# Minibinder recognition of a hemerythrin-like domain-containing protein

The binder covers a largely helical surface of a hemerythrin-like domain-containing protein, where small and nonpolar side chains lie among histidines and charged groups. All structures here are models, and every effect on binding is a prediction drawn from them.

Target sequence: MTTAKQKDACDLLDADHKAVKKMFGEFEELTEARGNTREKKRALAEKICRELTVHTRIEEEIFYPGIRNAIRDELMMSEAEVEHESAKQLIAQIQAMEPGDAHYDAKVMVLGEYVDHHVKEERNEMFPKARATKVDLVKMRDALQARKEELMAEYEEKAAA

Starting binder: SFFLFNDEFFNELADSFRDVRERYRRRGFSRDEYLSRDVVRDFLRDFLRRNGYARFRDPDDDRLLKILRVFLRSVFR

Modelled complex:
């Protein structure tokens, strides 16, 4: 039995990481641009925060519980959860701010640093360990995708209201 | 550590730079001059070392300096 060519849970999560990293790069460009960029910054930061909120939720609801016992590295799992809480606190602060606030750009860029660190730890340590287990990561990908779509639809509905 | 970037840190940074800005303005320097990359870099190195932050973050870290300069430029528009 071989699963070598099928996309798995780690591939899905890594694609989310790459998309968010690109958006942080775009935000940084806005901090260097001339002219009034406030509305562009707000729109991009809101998208970043939404994508990260959905991403952390599917990891916490499905991915982390699904691999925790198989990986047998409680320190790694606890560290990842602490990093999630730190990101959530920054997201809440950013969502409560106006883009004209003096802290706004710096806090979004700091969020980018938190995320970059967390993503590197997952890519370099957690994902290889998860793939070395017997967990069906291909099936888990389907669960993650379905949940992601549900959460995105919920946020789109709230934004339209 | 990422805890270095809390509100207290940013407020202390802004308060300390306010004194730098006042000294430069008294000498006739413009905003572009006292917020130049070199002036801010020298200030940030001194600030991080003086306040003990160099033990946790490299004061010559270009990424750290970029984030903190973005902040200072936002505060002192």

Initially, the binder's N-terminal loop and helix 1 lay Phe2, Phe5 and Phe10 on the target, while its Asp7 pairs with target Lys107. From helix 4, Ile67, Val70 and Phe71 cover a patch around target Ala106 and Met109, and Arg63 and Lys66 reach nearby glutamates. Each mutant is built on the best design so far, called the template, and compared with it. Edits always refer to the binder.

## The N-terminal loop and helix 4

Against the template, F2M/I67R likely loses on binding by a wide margin. Binder Phe2 originally rests on target Glu113, Tyr114 and His117, and Ile67 on Ala106, Met109 and Glu113. The mutant cannot be placed reliably. A charge in Ile67's mostly nonpolar setting may be costly, but the two edits cannot be separated.

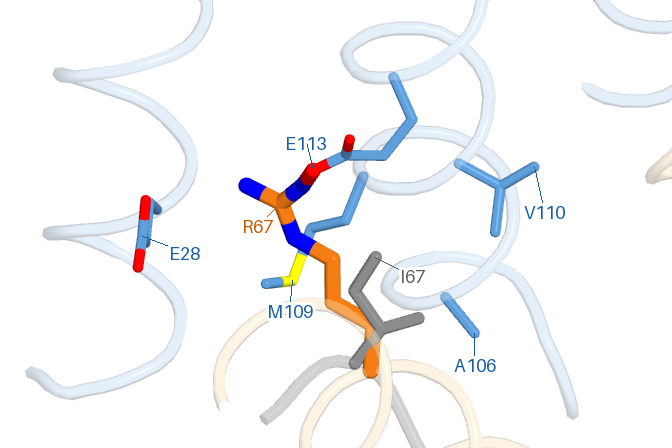
I67R near target Ala106, Met109 and Glu113, with the old side chain gray, the new one orange and target residues blue. In every panel, a dashed line is a polar contact in that particular model; the text goes by what most predictions agree on, which may be fewer bonds.

The binder bearing F2Y/R63H/F71Y is predicted to underperform the template. Its Tyr2 only grazes target His117, and His63 leans on that histidine in place of arginine's salt bridges to Glu28 and Glu113. Binder Tyr71 hydrogen-bonds to target His103, but the pose shifts, and Phe5 and Phe10 lose packing. The new polar contacts apparently do not repay these losses.

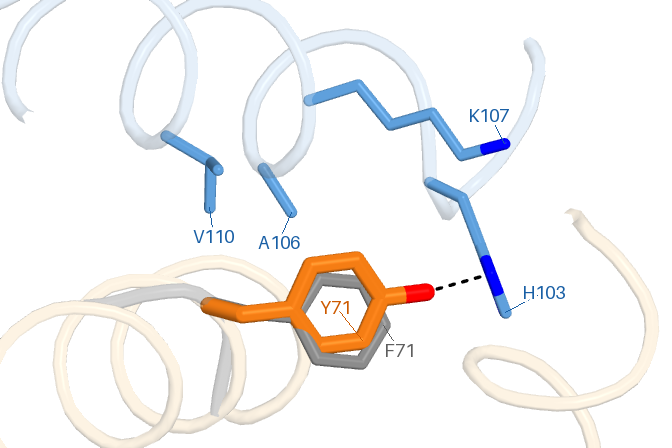
F71Y near target His103, Ala106 and Val110, with the old binder laid onto the new pose.

According to the prediction, F2L/R63L/K66M binds about as well as the template, which is retained. The pose is different: binder Leu2 lies on target Ser86 and Tyr114, Leu63 on His117, and Met66 on Glu113. Nonpolar packing may compensate for the salt bridges lost at binder positions 63 and 66.

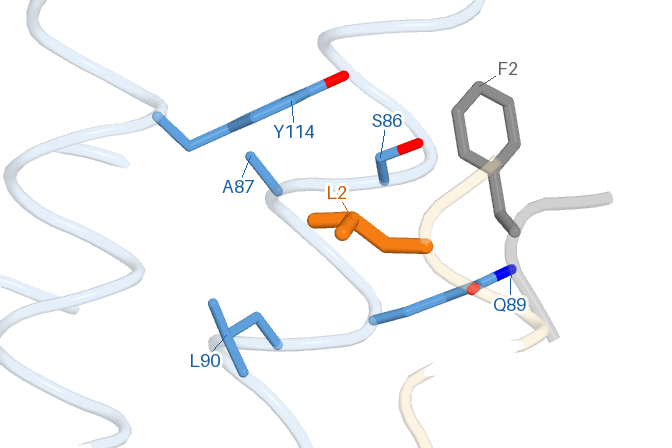
F2L near target Ser86 and Tyr114, with the old binder laid onto the new pose.

Following V70W, the binder is expected to hold the target far less tightly. Its valine sits against target Met109, whereas the tryptophan mutant finds no dependable placement. This lone edit suggests that the site suits a compact nonpolar group and has little room for an indole.

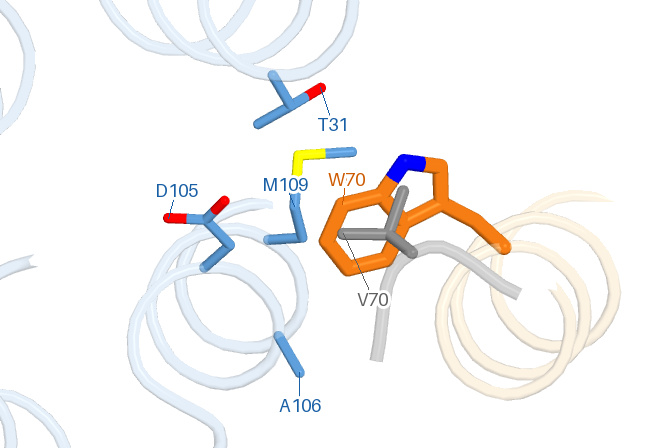
V70W near target Thr31, Asp105, Ala106 and Met109.

## The scaffold and the region around target His103

R31I likely wins on binding and becomes the template. Neither side chain at this position in binder helix 2 touches the target steadily. Elsewhere, binder Asp7 gains packing and Asn11 a hydrogen bond with target His103, while Ile67 leaves Glu113. The effect appears indirect, perhaps through the seating of the helices.

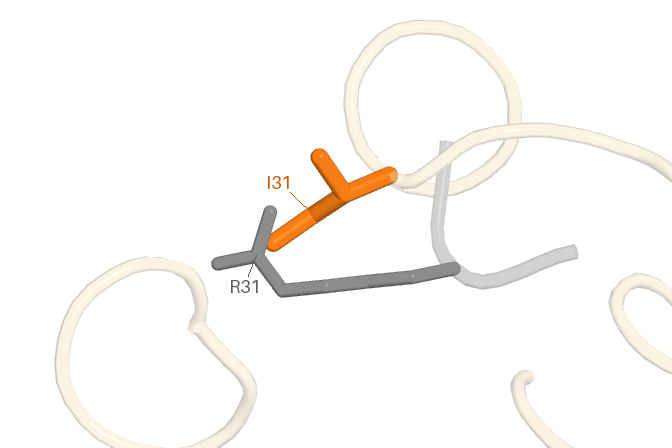
R31I, with no target residue close enough to be drawn.

The binder bearing K66R/V70D/F71E falls far below the template in predicted binding. Its Lys66 pairs with target Glu28 and Glu32, and Val70 touches Thr31, Asp105 and Met109; neither replacement holds a steady contact. Binder Glu71 hydrogen-bonds to target His103, but the pose shifts and Asp7 and Asn11 release that histidine. Two carboxylates probably suit this largely nonpolar patch poorly, although no edit is isolated.

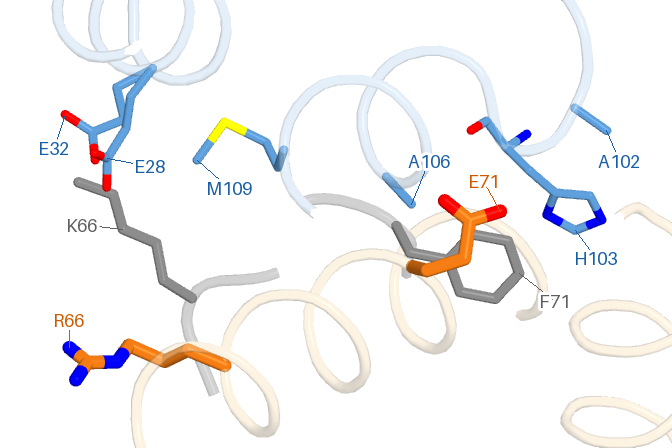
F71E and K66R near target Glu28, Glu32, His103 and Ala106.

In the models, N11D binds better than the template and is carried forward. Binder Asp11 preserves asparagine's hydrogen bond to target His103, and Ile67 regains Glu113. A carboxylate may be a stronger hydrogen-bond acceptor than an amide of similar size.

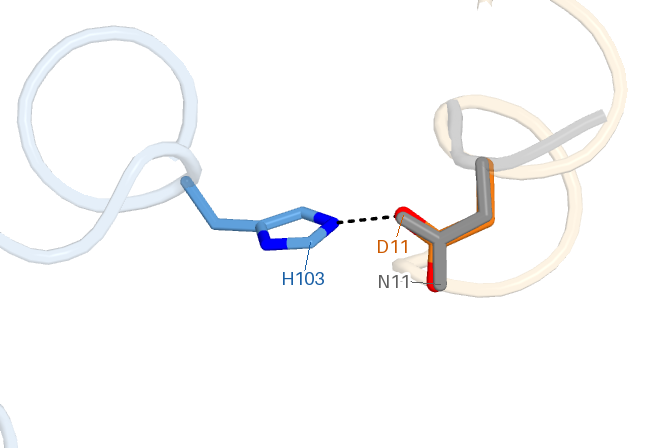
N11D beside target His103.

Following R50D/F56Y/S74E, binding is expected to weaken. Binder positions 50 and 56 have no steady target contact before or after. Glu74, like the serine, touches target Ala102, but brings a negative charge close to Asp105. Repulsion is one plausible cause, and binder Ile67 also loses its contact with target Glu113.

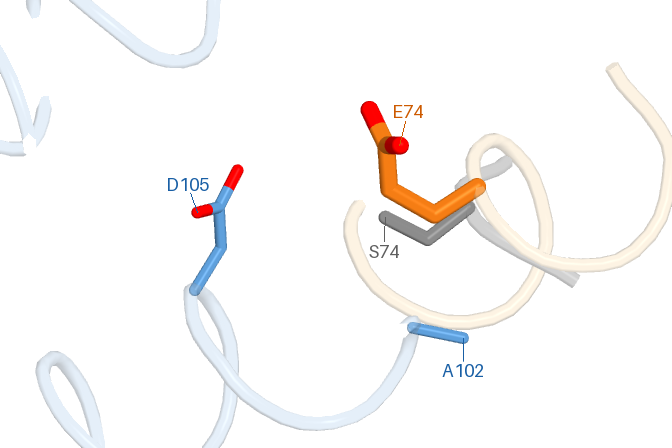
S74E near target Ala102 and Asp105.

## The loops and the aromatic contacts

Against the template, F3H likely loses heavily on binding. Neither residue at binder position 3 engages the target steadily. Binder Arg57 gains a salt bridge to target Glu113, while Asp7 loses packing on His103 and Phe10 on Val110. These changes do not clearly explain so large a drop.

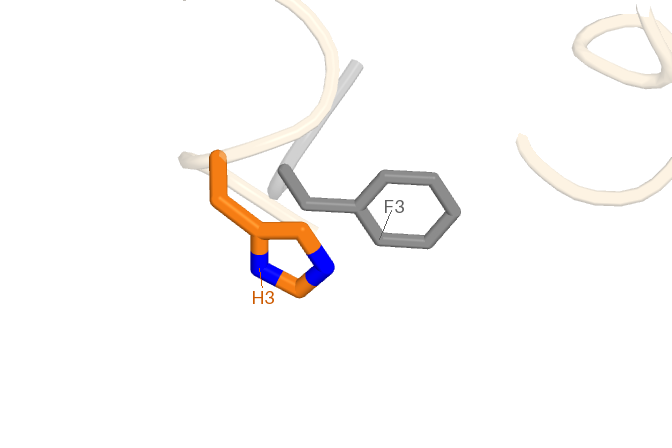
F3H, with no target residue near enough to show.

The binder bearing F71W/R77N is predicted to perform far worse than the template. Asn77 removes a positive charge near target Arg38, while Trp71 keeps His103 and Ala106 but exchanges Ala102 for Lys107. Despite new packing elsewhere, binder Asp7 and Asp11 lose target His103, and Ile67 loses Ala106. The larger ring may unsettle its neighbors, though it is not tested alone.

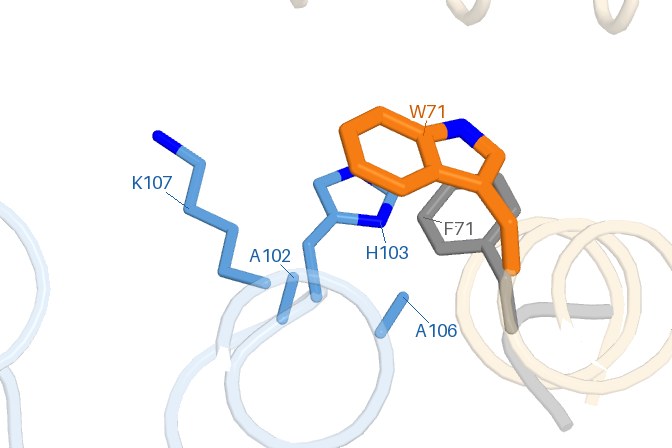
F71W near target Ala102, His103, Ala106 and Lys107.

By prediction, F5L/L13F/F56Y binds better than the template and replaces it. Binder Leu5 covers target Val110 as phenylalanine does, so this contact seems not to need a ring. Binder positions 13 and 56 remain without steady target contacts. The interface does not reveal which edit helps.

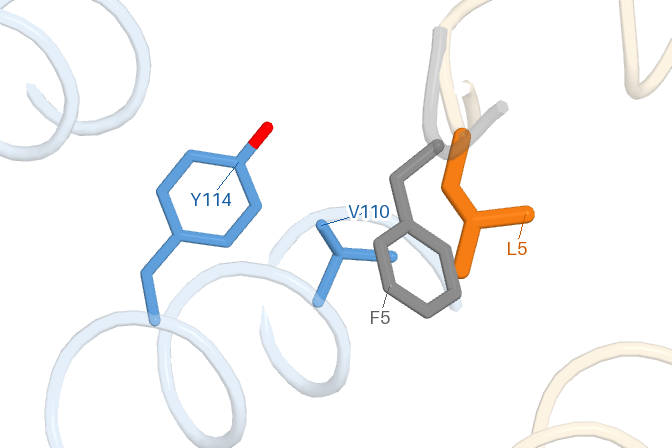
F5L near target Val110 and Tyr114.

## The polar contacts and outlying positions

Following R50D, the binder is expected to hold the target about as tightly as the template, and the edit is not kept. Neither charge at this helix 3 position has a steady target partner. With R50D neutral here and F56Y part of an improved design, suspicion for the earlier R50D/F56Y/S74E loss falls on Glu74, although the templates differ.

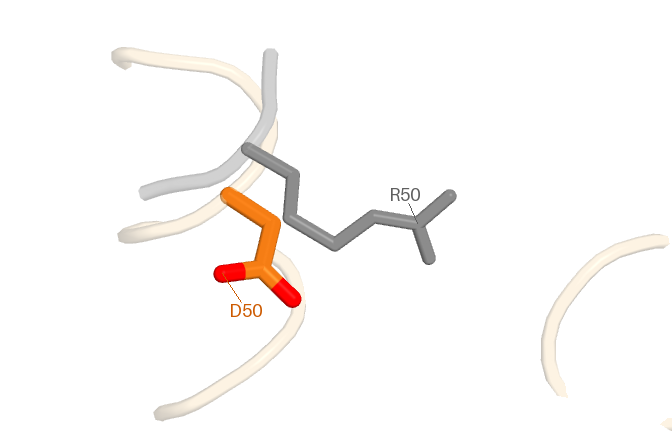
R50D, with no target residue within drawing range.

F3Q/D7R/R63Q likely loses by a large margin on binding. In the template, binder Phe3 brushes target Tyr114, Asp7 pairs with Lys107, and Arg63 with Glu28 and Glu113. The models settle on no convincing arrangement for the mutant. Removing both sets of salt bridges while facing a lysine with an arginine could account for this.

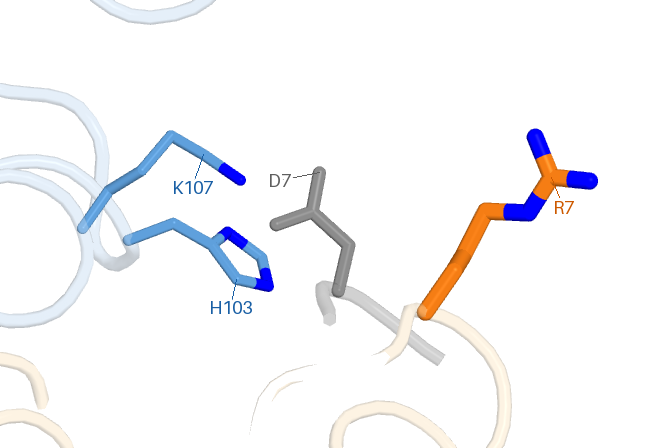
D7R near target His103 and Lys107, with the mutant laid onto the earlier design's pose.

The binder bearing D11V/V70R is predicted to fall far short of the template, and its placement is uncertain. Binder Val11 cannot reproduce aspartate's hydrogen bond to target His103, and Arg70 puts a long, charged chain where valine fits against target Thr31 and Met109. Either could contribute.

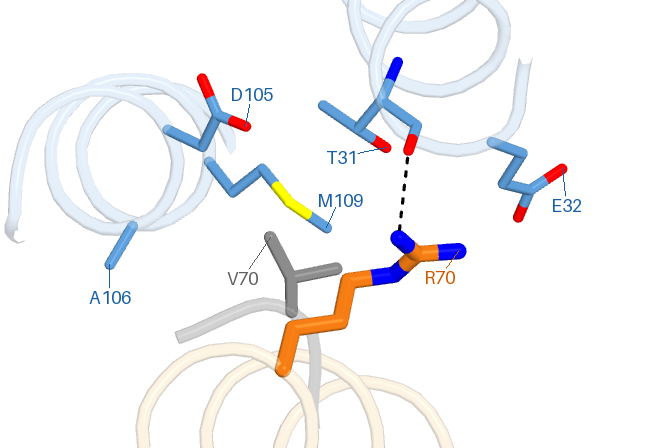
V70R near target Thr31, Asp105 and Met109.

According to the prediction, F3H on the current template binds about as well as that template, and is not adopted. Binder His3 packs against target Tyr114, which phenylalanine only skims. Binder Phe2 gains target Glu113 and Phe10 gains His103, while Ile67 loses Glu113. Given its earlier large predicted loss, this edit's effect seems to depend on the surrounding sequence.

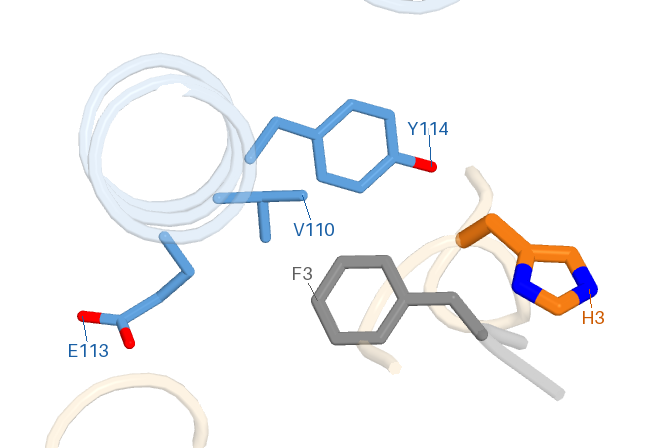
F3H near target Val110, Glu113 and Tyr114.

Following D19R/R57L, the binder is expected to hold the target more tightly, and both edits are kept. Neither position touches the target steadily, before or after. The contacts of binder Phe2, Phe10 and Ile67 change just as in the preceding tie, so they do not explain the gain.

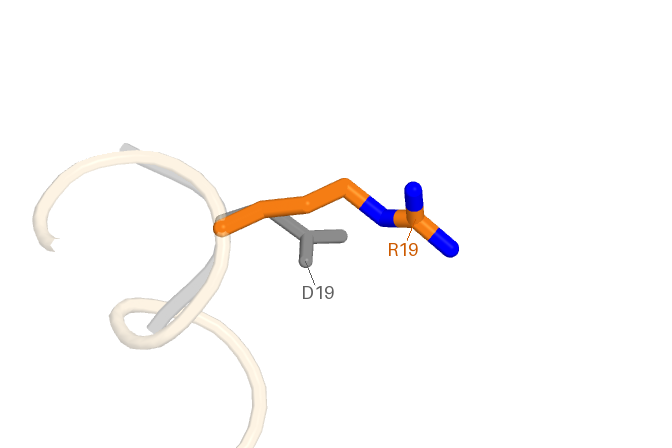
D19R, with no target residue close enough to appear.

## The interface as a whole

The best design carries F5L/N11D/L13F/D19R/R31I/F56Y/R57L. It is predicted to bind far better than the starting binder, with a confidently modeled interface.

Final binder: SFFLLNDEFFDEFADSFRRVRERYRRRGFSIDEYLSRDVVRDFLRDFLRRNGYARYLDPDDDRLLKILRVFLRSVFR

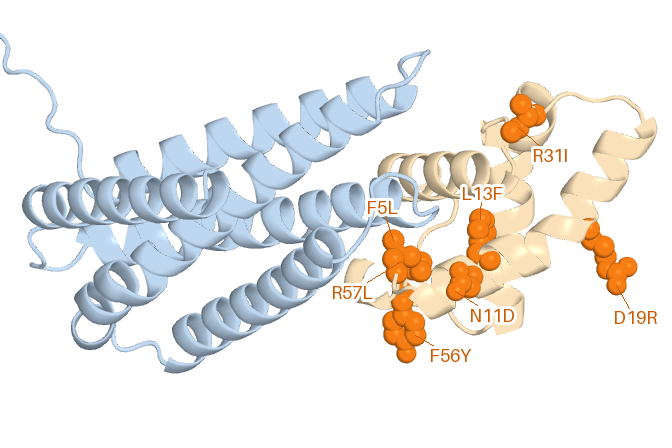
The final complex, with the target pale blue, the binder pale orange and side chains that differ from the start as orange spheres.

The predictions favor nonpolar coverage of the target from Ala102 to Tyr114. Binder Phe10, Ile67 and Phe71 surround target Ala106, a compact Val70 meets Met109, and Leu5 covers Val110, with Phe2 and Phe3 on Glu113 and Tyr114. Around this core, the favored design offers target Lys107 and His103 the carboxylates of Asp7 and Asp11. Its Arg63 and Lys66 pair with target glutamates, though a differently posed mutant with nonpolar residues there ties its template.

The models disfavor bulk at binder position 70. Mutants with charge at 67, 70 or 71, a larger ring at 71, arginine at 7, valine at 11 or glutamate at 74 also fare worse, always alongside other edits. Positions away from the target deserve attention too: five of the seven retained edits make no steady contact with it.